A nanobody against a CHC2 zinc finger domain-containing protein

The surface covered by this nanobody belongs to a CHC2 zinc finger domain-containing protein from Bacteroidaceae. It includes the end of a helix, the loop that follows it, and a separate loop bearing charged side chains. Structures and binding outcomes alike are computed here, not measured.

Target sequence: MNIETAKQINLADYLHSLGYSPVKQQGINLWYKSPLREETEASFKVNTERNQWYDFGLGKGGGIIELAAHLYATDHVPYLLERIAEQTPHVHPVSFFYGTHALPISIC

Starting nanobody: QVQLVESGGGLVQAGGSLRLSCAASGFTVSTYPMAWYRQAPGKEREWVAAIMAVGGTTKYADSVKGRFTISRDNAKNTVYLQMNSLKPEDTAVYYCYVRSSRSYWGQGTQVTVSA

Here is the predicted structure of the unmutated complex.
Amino acid sequence: MNIETAKQINLADYLHSLGYSPVKQQGINLWYKSPLREETEASFKVNTERNQWYDFGLGKGGGIIELAAHLYATDHVPYLLERIAEQTPHVHPVSFFYGTHALPISIC
Amino acid sequence: QVQLVESGGGLVQAGGSLRLSCAASGFTVSTYPMAWYRQAPGKEREWVAAIMAVGGTTKYADSVKGRFTISRDNAKNTVYLQMNSLKPEDTAVYYCYVRSSRSYWGQGTQVTVSA
């Protein structure tokens, strides 16, 4: 898996694969109890149009790679790509990468 | 003030086991993701294992998968690394790490695995 392929993974689907579900939806925004820290209020937002997150408790945001950097407590991108690949072995069934081993997404 | 103190390192023969401890202060160990790193002489510091804040899911580097186990004890405010089937390649200084809005490192504990 490379950076470009990882960035195409839907954040909400990735979070769902990790066992996180939104507590509410406001338009294009999904609100979660933060996956990055223990909290009781939903202060973590996913913008489904931009495919980006923001954690108002941490004051941090980004895409899937930065999300994984927080989840796994590491900044080493090769390790992050491996961890993302392990969690998303059934990548979206869009076959825009003809000749690659894209697996169909089987979650929600 | 956030502080991480590692202990439990030492000299062990190949095939042996050690358990490292990371005593935390200034935060509760279940609040943020925590990790173990290691650094062998002349090499870059490498990620070994992590435990997620929410749900407590664990992840491992391929080189240690099946041999090492990360865990935490909230009552003792401590994170552990159980290291089994140790190899000479596991010889390193092991560091505890926490990622909140900032990154914090422990001072490290030496693990030496003799052939």

Residues are numbered sequentially along each chain, not by an antibody scheme. The nanobody's CDR1 meets target R37 and E38, its CDR2 lies against target L71 and Y72, and its CDR3 reaches target H70, A73 and D75. Every round mutates the template, the best design so far.

The first round combines Y32->F in CDR1 with Y97->R and S101->R in CDR3. In the template, Y32 rests on target R37, Y97 rests on A73, and S101 grazes L58 and K60. The predicted outcome for binding is a decline. No reliable pose emerges, so the cause is uncertain, though arginine seems a poor partner for the methyl group of A73.

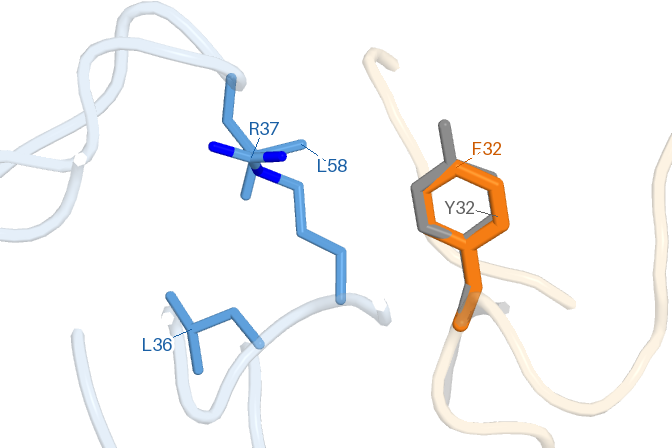
Y32->F laid onto the earlier pose near target L36, R37 and L58, with the old side chain gray, the new one orange and target residues blue. Here and below, any dashes link polar atoms that lie close in one sampled model; the discussion ignores those that don't recur across predictions.

Next come A35->T, A50->D and R99->A. Binder A35 is just within reach of target Y72 and A73, and A50 lies against Y72. R99 packs along A69, H70 and A73, hydrogen-bonds to H70 and forms a salt bridge with D75. In the modelled complex, the variant binds less favorably than the template. Its placement is unsettled. Removing a salt bridge and pressing a carboxylate against an aromatic ring could each be costly.

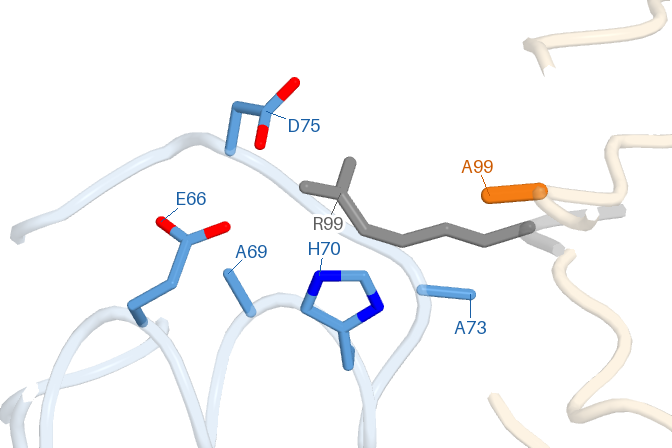
R99->A laid onto the earlier pose, with target A69, H70, A73 and D75.

The binder is then changed by S100->Q alone, at a CDR3 serine that brushes target L58 and H70. What follows for predicted binding is impairment. The variant has no dependable pose, and contacts offer no explanation.

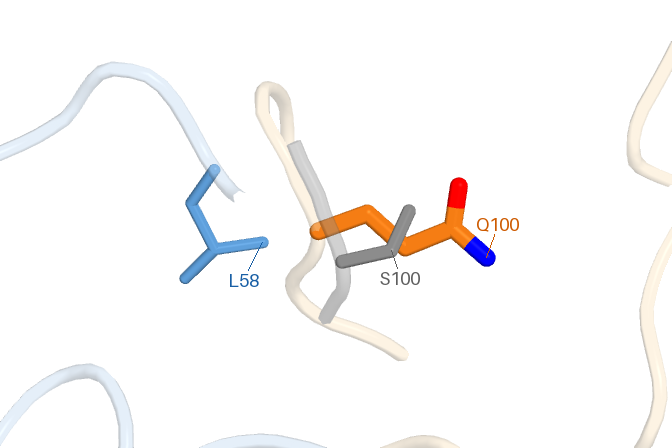
S100->Q beside target L58.

Y97->L replaces the CDR3 tyrosine that rests on target A73. With this mutation, the binder is expected to outbind the template. Leucine keeps the contact with A73, and binder S100 gains a backbone hydrogen bond to target H70. A smaller aliphatic side chain may suit the alanine while letting CDR3 settle closer. This variant becomes the template.

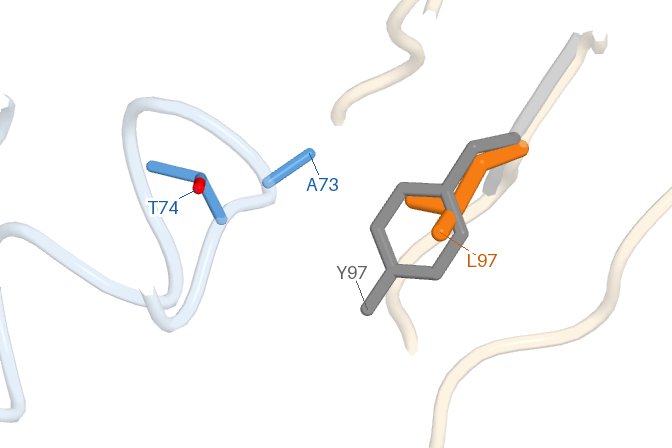
Y97->L beside target A73 and T74.

The next round joins T31->S, M52->F and S100->Q. Binder T31 makes a backbone-to-backbone hydrogen bond with target E38, M52 in CDR2 packs on L71 and Y72, and S100 has its backbone bond to H70. The prediction is that the trio greatly strengthens binding.

S31 keeps the backbone bond and adds another hydrogen bond to E38, while F52 and Q100 preserve their predecessors' contacts. Binder A53 gains target L36, and P33 loses its packing on L71. A flat phenyl ring plausibly fits the leucine and tyrosine better than flexible methionine, but no single mutation can claim the gain. Glutamine at 100, unfavorable alone earlier, is at least tolerated in this company. All three are carried forward.

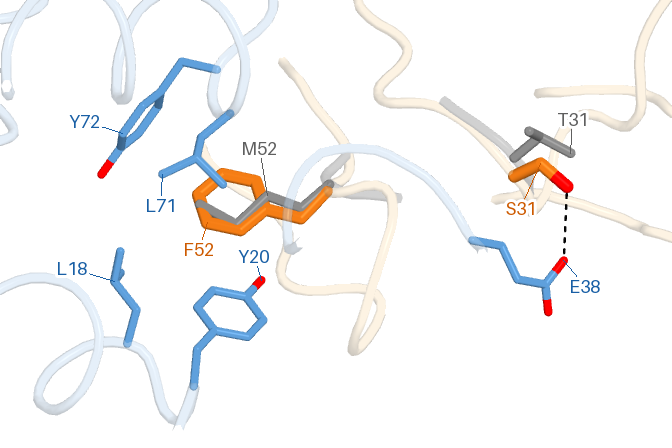
M52->F and T31->S, with target Y20, E38, L71 and Y72.

P33->N, F52->R and L97->Y follow. Binder P33 in CDR1 lightly touches target L36, H70, L71 and A73, while F52 covers L71 and Y72, and L97 meets A73. Swap these in and the nanobody is predicted to be a much weaker binder. No convincing pose is found. A charge on the hydrophobic patch, a less rigid CDR1 and the returning tyrosine are all possible causes.

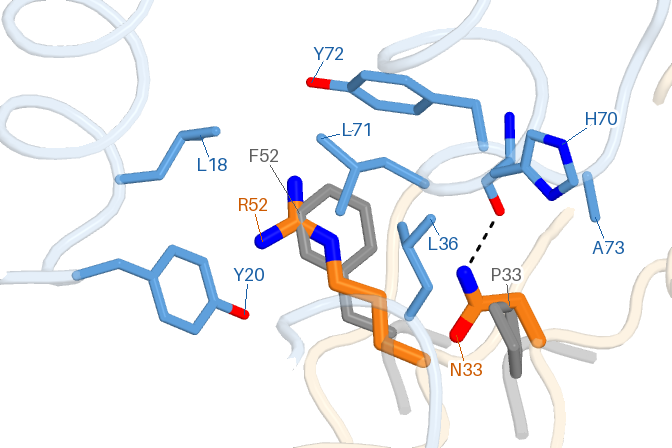
F52->R and P33->N near target L36, H70, L71 and Y72.

A single change is made to the binder, F52->I, exchanging the ring that lies on target L71 and Y72 for a branched chain. The computed outcome is a steep decline. Isoleucine still touches both residues, and binder K59 even gains a salt bridge to target E86. However, A53 leaves target L36, Q100 loses its bond to H70, and S101 leaves K60. Hydrophobicity alone appears insufficient at 52, where shape may set how the whole binder sits.

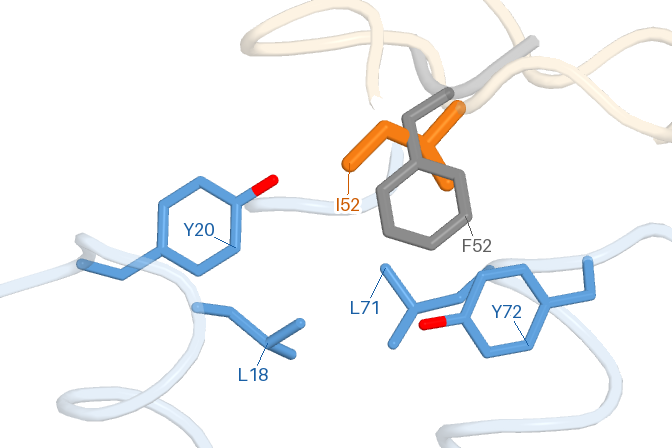
F52->I beside target L18, Y20, L71 and Y72.

A35->V, A50->P and F52->Y alter three binder residues around target Y72: A35 skims it, A50 lies against it, and F52 spans it and L71. The modelled variant binds far less favorably than the template. It cannot be placed with confidence. Proline may distort the strand leading into CDR2, and the added bulk or hydroxyl may crowd the patch.

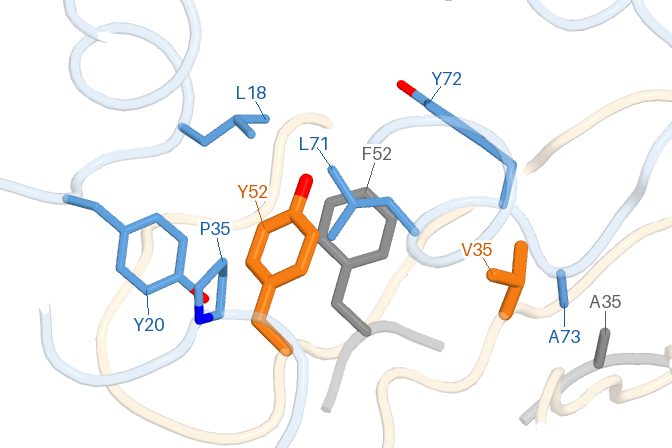
F52->Y and A35->V near target Y20, L71, Y72 and A73.

The binder is next changed by T28->P, L97->Y and R102->S. Of the old residues, only L97 has a steady target contact, with A73. Severe impairment is predicted. Tyrosine still meets A73, but binder Q100 loses its bond to H70, S31 loses its added bond to E38, and S101 leaves K60. The loss at H70 mirrors the gain seen with Y97->L, which points toward the tyrosine, although the other mutations could act through loop shape.

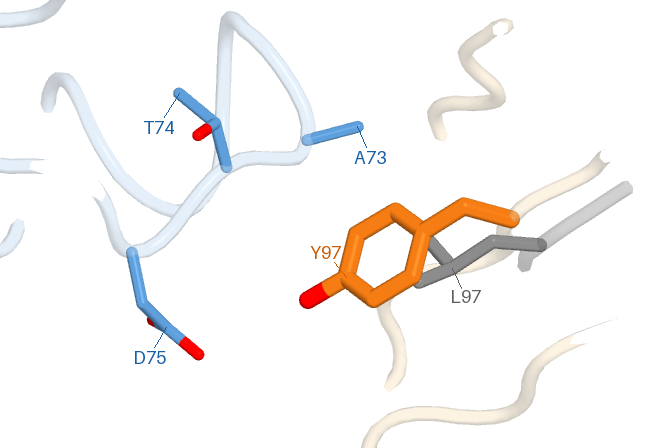
L97->Y beside target A73, T74 and D75.

R99->Y replaces the CDR3 arginine that packs on target H70 and A73 and pairs with D75. With it, the binder is expected to fall far short of the template. Tyrosine keeps the packing but cannot form the salt bridge. In CDR1, S31 also loses its hydrogen bonds to target E38, and Y32 leaves R37. The charge pair probably helps hold the orientation of the entire interface.

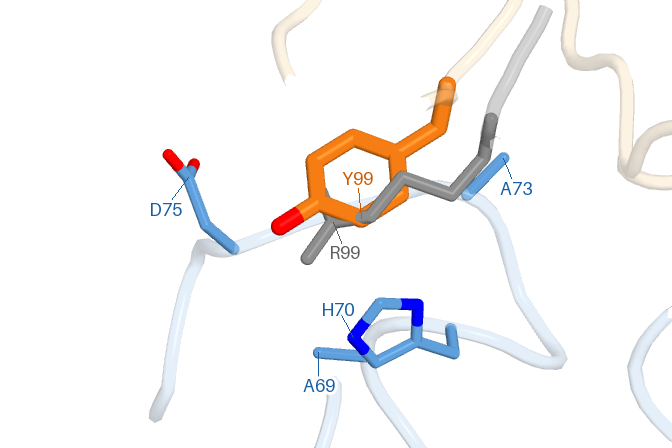
R99->Y beside target A69, H70, A73 and D75.

S30->F enlarges a CDR1 residue that only grazes target E38. The prediction is that it leaves binding essentially unchanged. Phenylalanine is just as marginal a contact, and binder A53 loses its packing on L36. This position seems to lie at the rim, where a ring finds little to cover. The template keeps its serine.

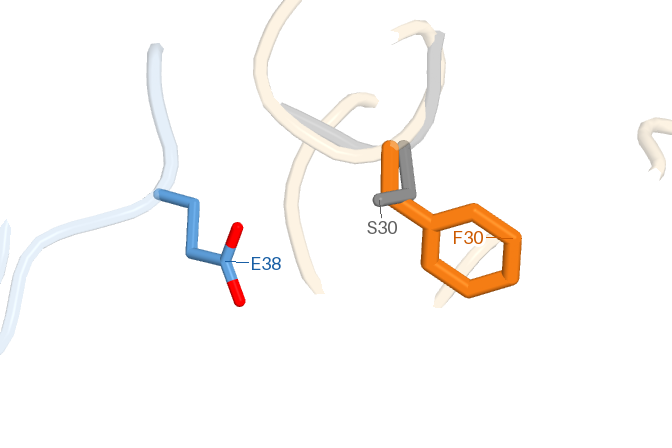
S30->F beside target E38.

L97->N puts an amide in place of the leucine that packs on target A73. Swap it in and the modelled nanobody ends up a weaker binder. Asparagine, similar in size but polar, scarcely reaches A73. Taken with the tyrosine result, this suggests that the site prefers a medium-sized nonpolar side chain.

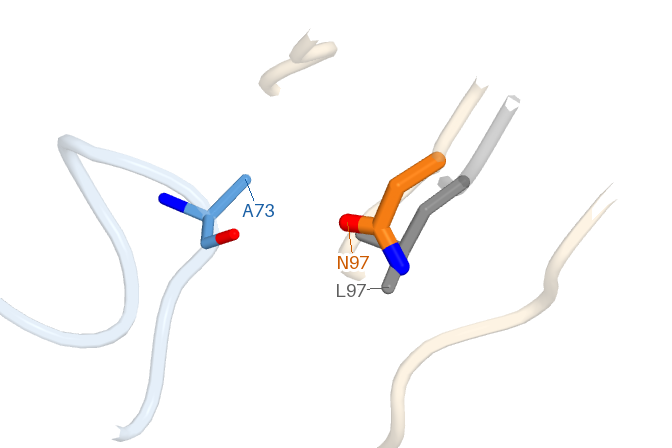
L97->N beside target A73.

Y32->E, V54->M and L97->D are made together. Binder Y32 rests on target R37 and L97 on A73, while V54 in CDR2 packs on Y20 and P35 and makes a backbone hydrogen bond to Y20. The predicted outcome is a sharp decline. No trustworthy pose results. Aspartate plausibly extends the trouble with polarity at 97, but its share cannot be separated.

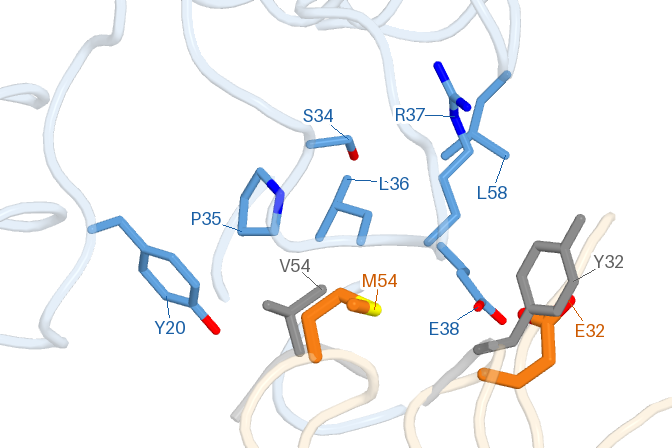
V54->M and Y32->E, with target Y20, P35, R37 and E38.

F52->G strips away the side chain covering target L71 and Y72. In the computed complex, this variant binds much less favorably than the template. Glycine makes no lasting contact, and neighboring A53 comes away from target L36. The likely cost is an unfilled hydrophobic patch, perhaps with a looser CDR2.

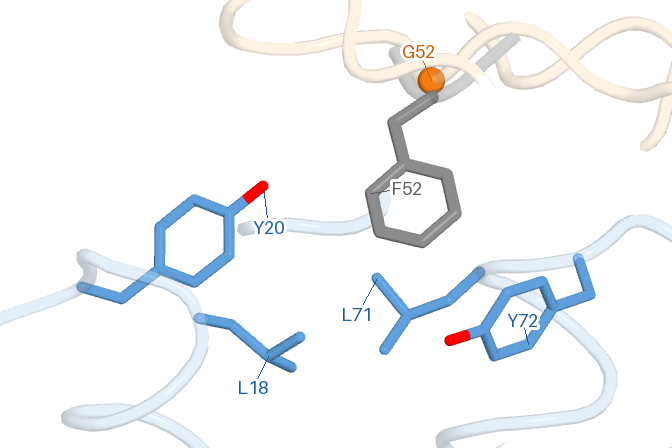
F52->G beside target L18, Y20, L71 and Y72.

The binder is changed by Y32->H, P33->M and V54->I. Y32 lies on target R37, P33 skirts L36 and the end of the helix, and V54 sits against Y20 and P35. What follows in the prediction is heavy impairment. The pose is uncertain and contacts cannot explain the loss, though proline may be needed to shape CDR1.

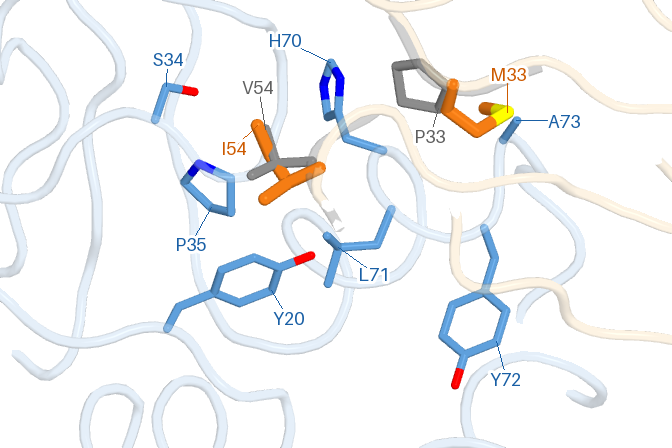
V54->I and P33->M laid onto the earlier pose, with target Y20, P35, L71 and Y72.

S31->R, F52->W and Q100->N touch all three CDRs. S31 hydrogen-bonds to target E38, F52 covers L71 and Y72, and the backbone of Q100 bonds to H70. As long as these mutations are included, the binder is expected to lag far behind the template. No firm pose is obtained. Tryptophan may be too large, and arginine near E38 is no guarantee of a salt bridge.

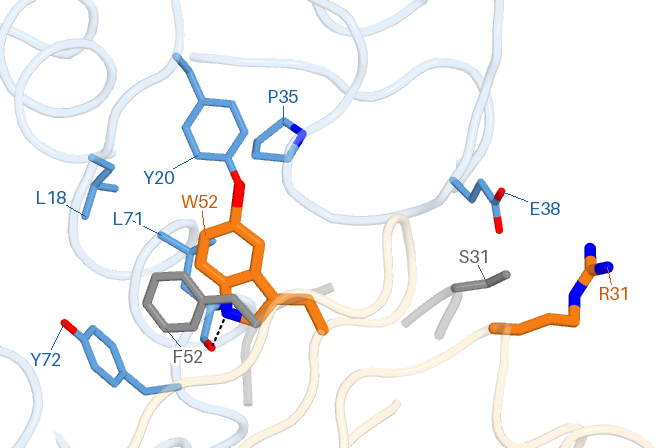
F52->W and S31->R, with target Y20, E38, L71 and Y72.

A35->I, K59->R and S101->T come next. Binder A35 borders target Y72 and A73, K59 in CDR2 packs on Y72, and S101 lies against K60. The prediction is that they greatly weaken binding. The complex has no well-defined arrangement. All three add bulk, so crowding is possible, but no position can be singled out.

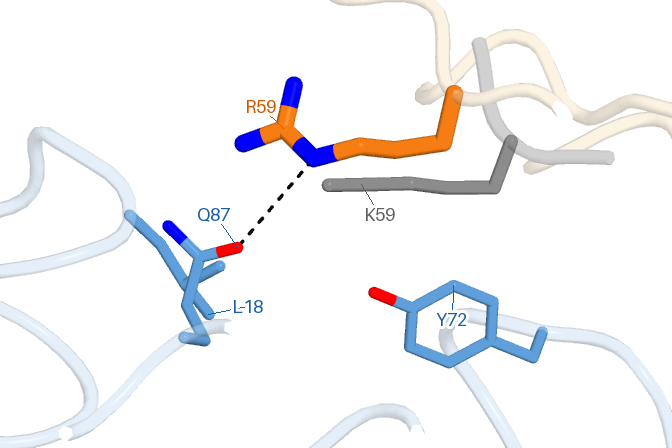
K59->R beside target L18, Y72 and Q87.

Q100->L changes the CDR3 residue whose backbone bonds to target H70. Swap in leucine and the nanobody is predicted to be a far weaker binder. L100 only brushes L58 and H70, the backbone bond disappears, and binder S31 loses its added bond to E38. Serine and glutamine can both support the H70 bond, so a nonpolar side chain may shift the loop.

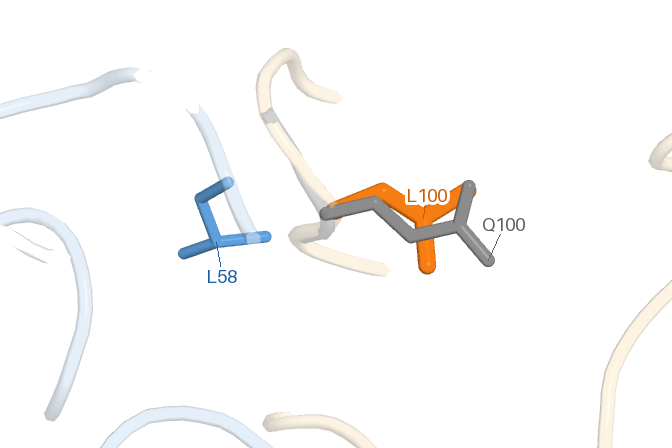
Q100->L beside target L58.

Y32->E is made on its own, replacing the CDR1 ring that rests on target R37. The computed outcome is a large decline. Despite its complementary charge, glutamate finds no steady partner. Binder S31 loses its bonds to target E38, and framework Y37 loses its bond to the A73 backbone. A ring lying along the arginine appears more useful than an acid, which nearby E38 may repel.

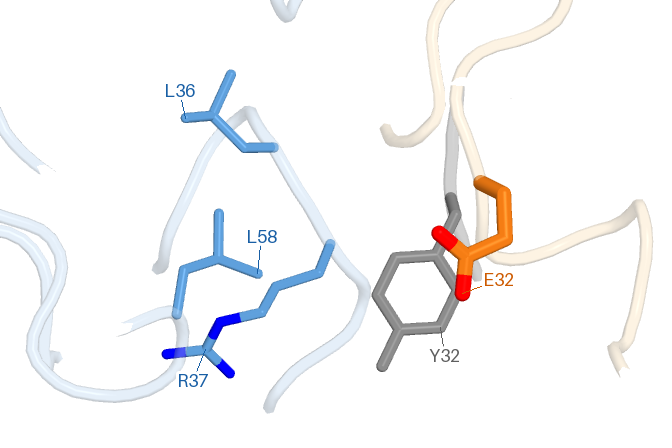
Y32->E beside target L36, R37 and L58.

The best design overall is the template from the fifth round, carrying T31->S, M52->F, Y97->L and S100->Q. It has a confidently modelled interface and is predicted to bind far better than the starting nanobody.

Final nanobody: QVQLVESGGGLVQAGGSLRLSCAASGFTVSSYPMAWYRQAPGKEREWVAAIFAVGGTTKYADSVKGRFTISRDNAKNTVYLQMNSLKPEDTAVYYCLVRQSRSYWGQGTQVTVSA

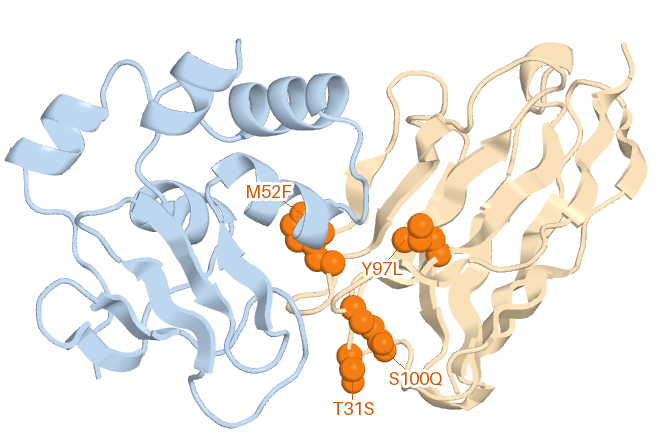
The whole final complex, with the target pale blue, the binder pale orange and the side chains that differ from the start as orange spheres.

The predictions favor a binder that covers target L71 and Y72 with phenylalanine at 52, meets A73 with leucine at 97, and pairs with D75 through arginine at 99. On the other loop, they favor tyrosine at 32 against R37, with serine at 31 bonding to E38. A polar residue at 100, here glutamine, accompanies the backbone bond to H70. Binder Y37 and W47 in the framework support the site around target Y72 to T74, though neither is varied.

The predictions disfavor a branched or absent side chain at 52, a bulky ring or polar group at 97, loss of the charge at 99, an acid at 32 and leucine at 100. A ring at rim position 30 brings no expected gain.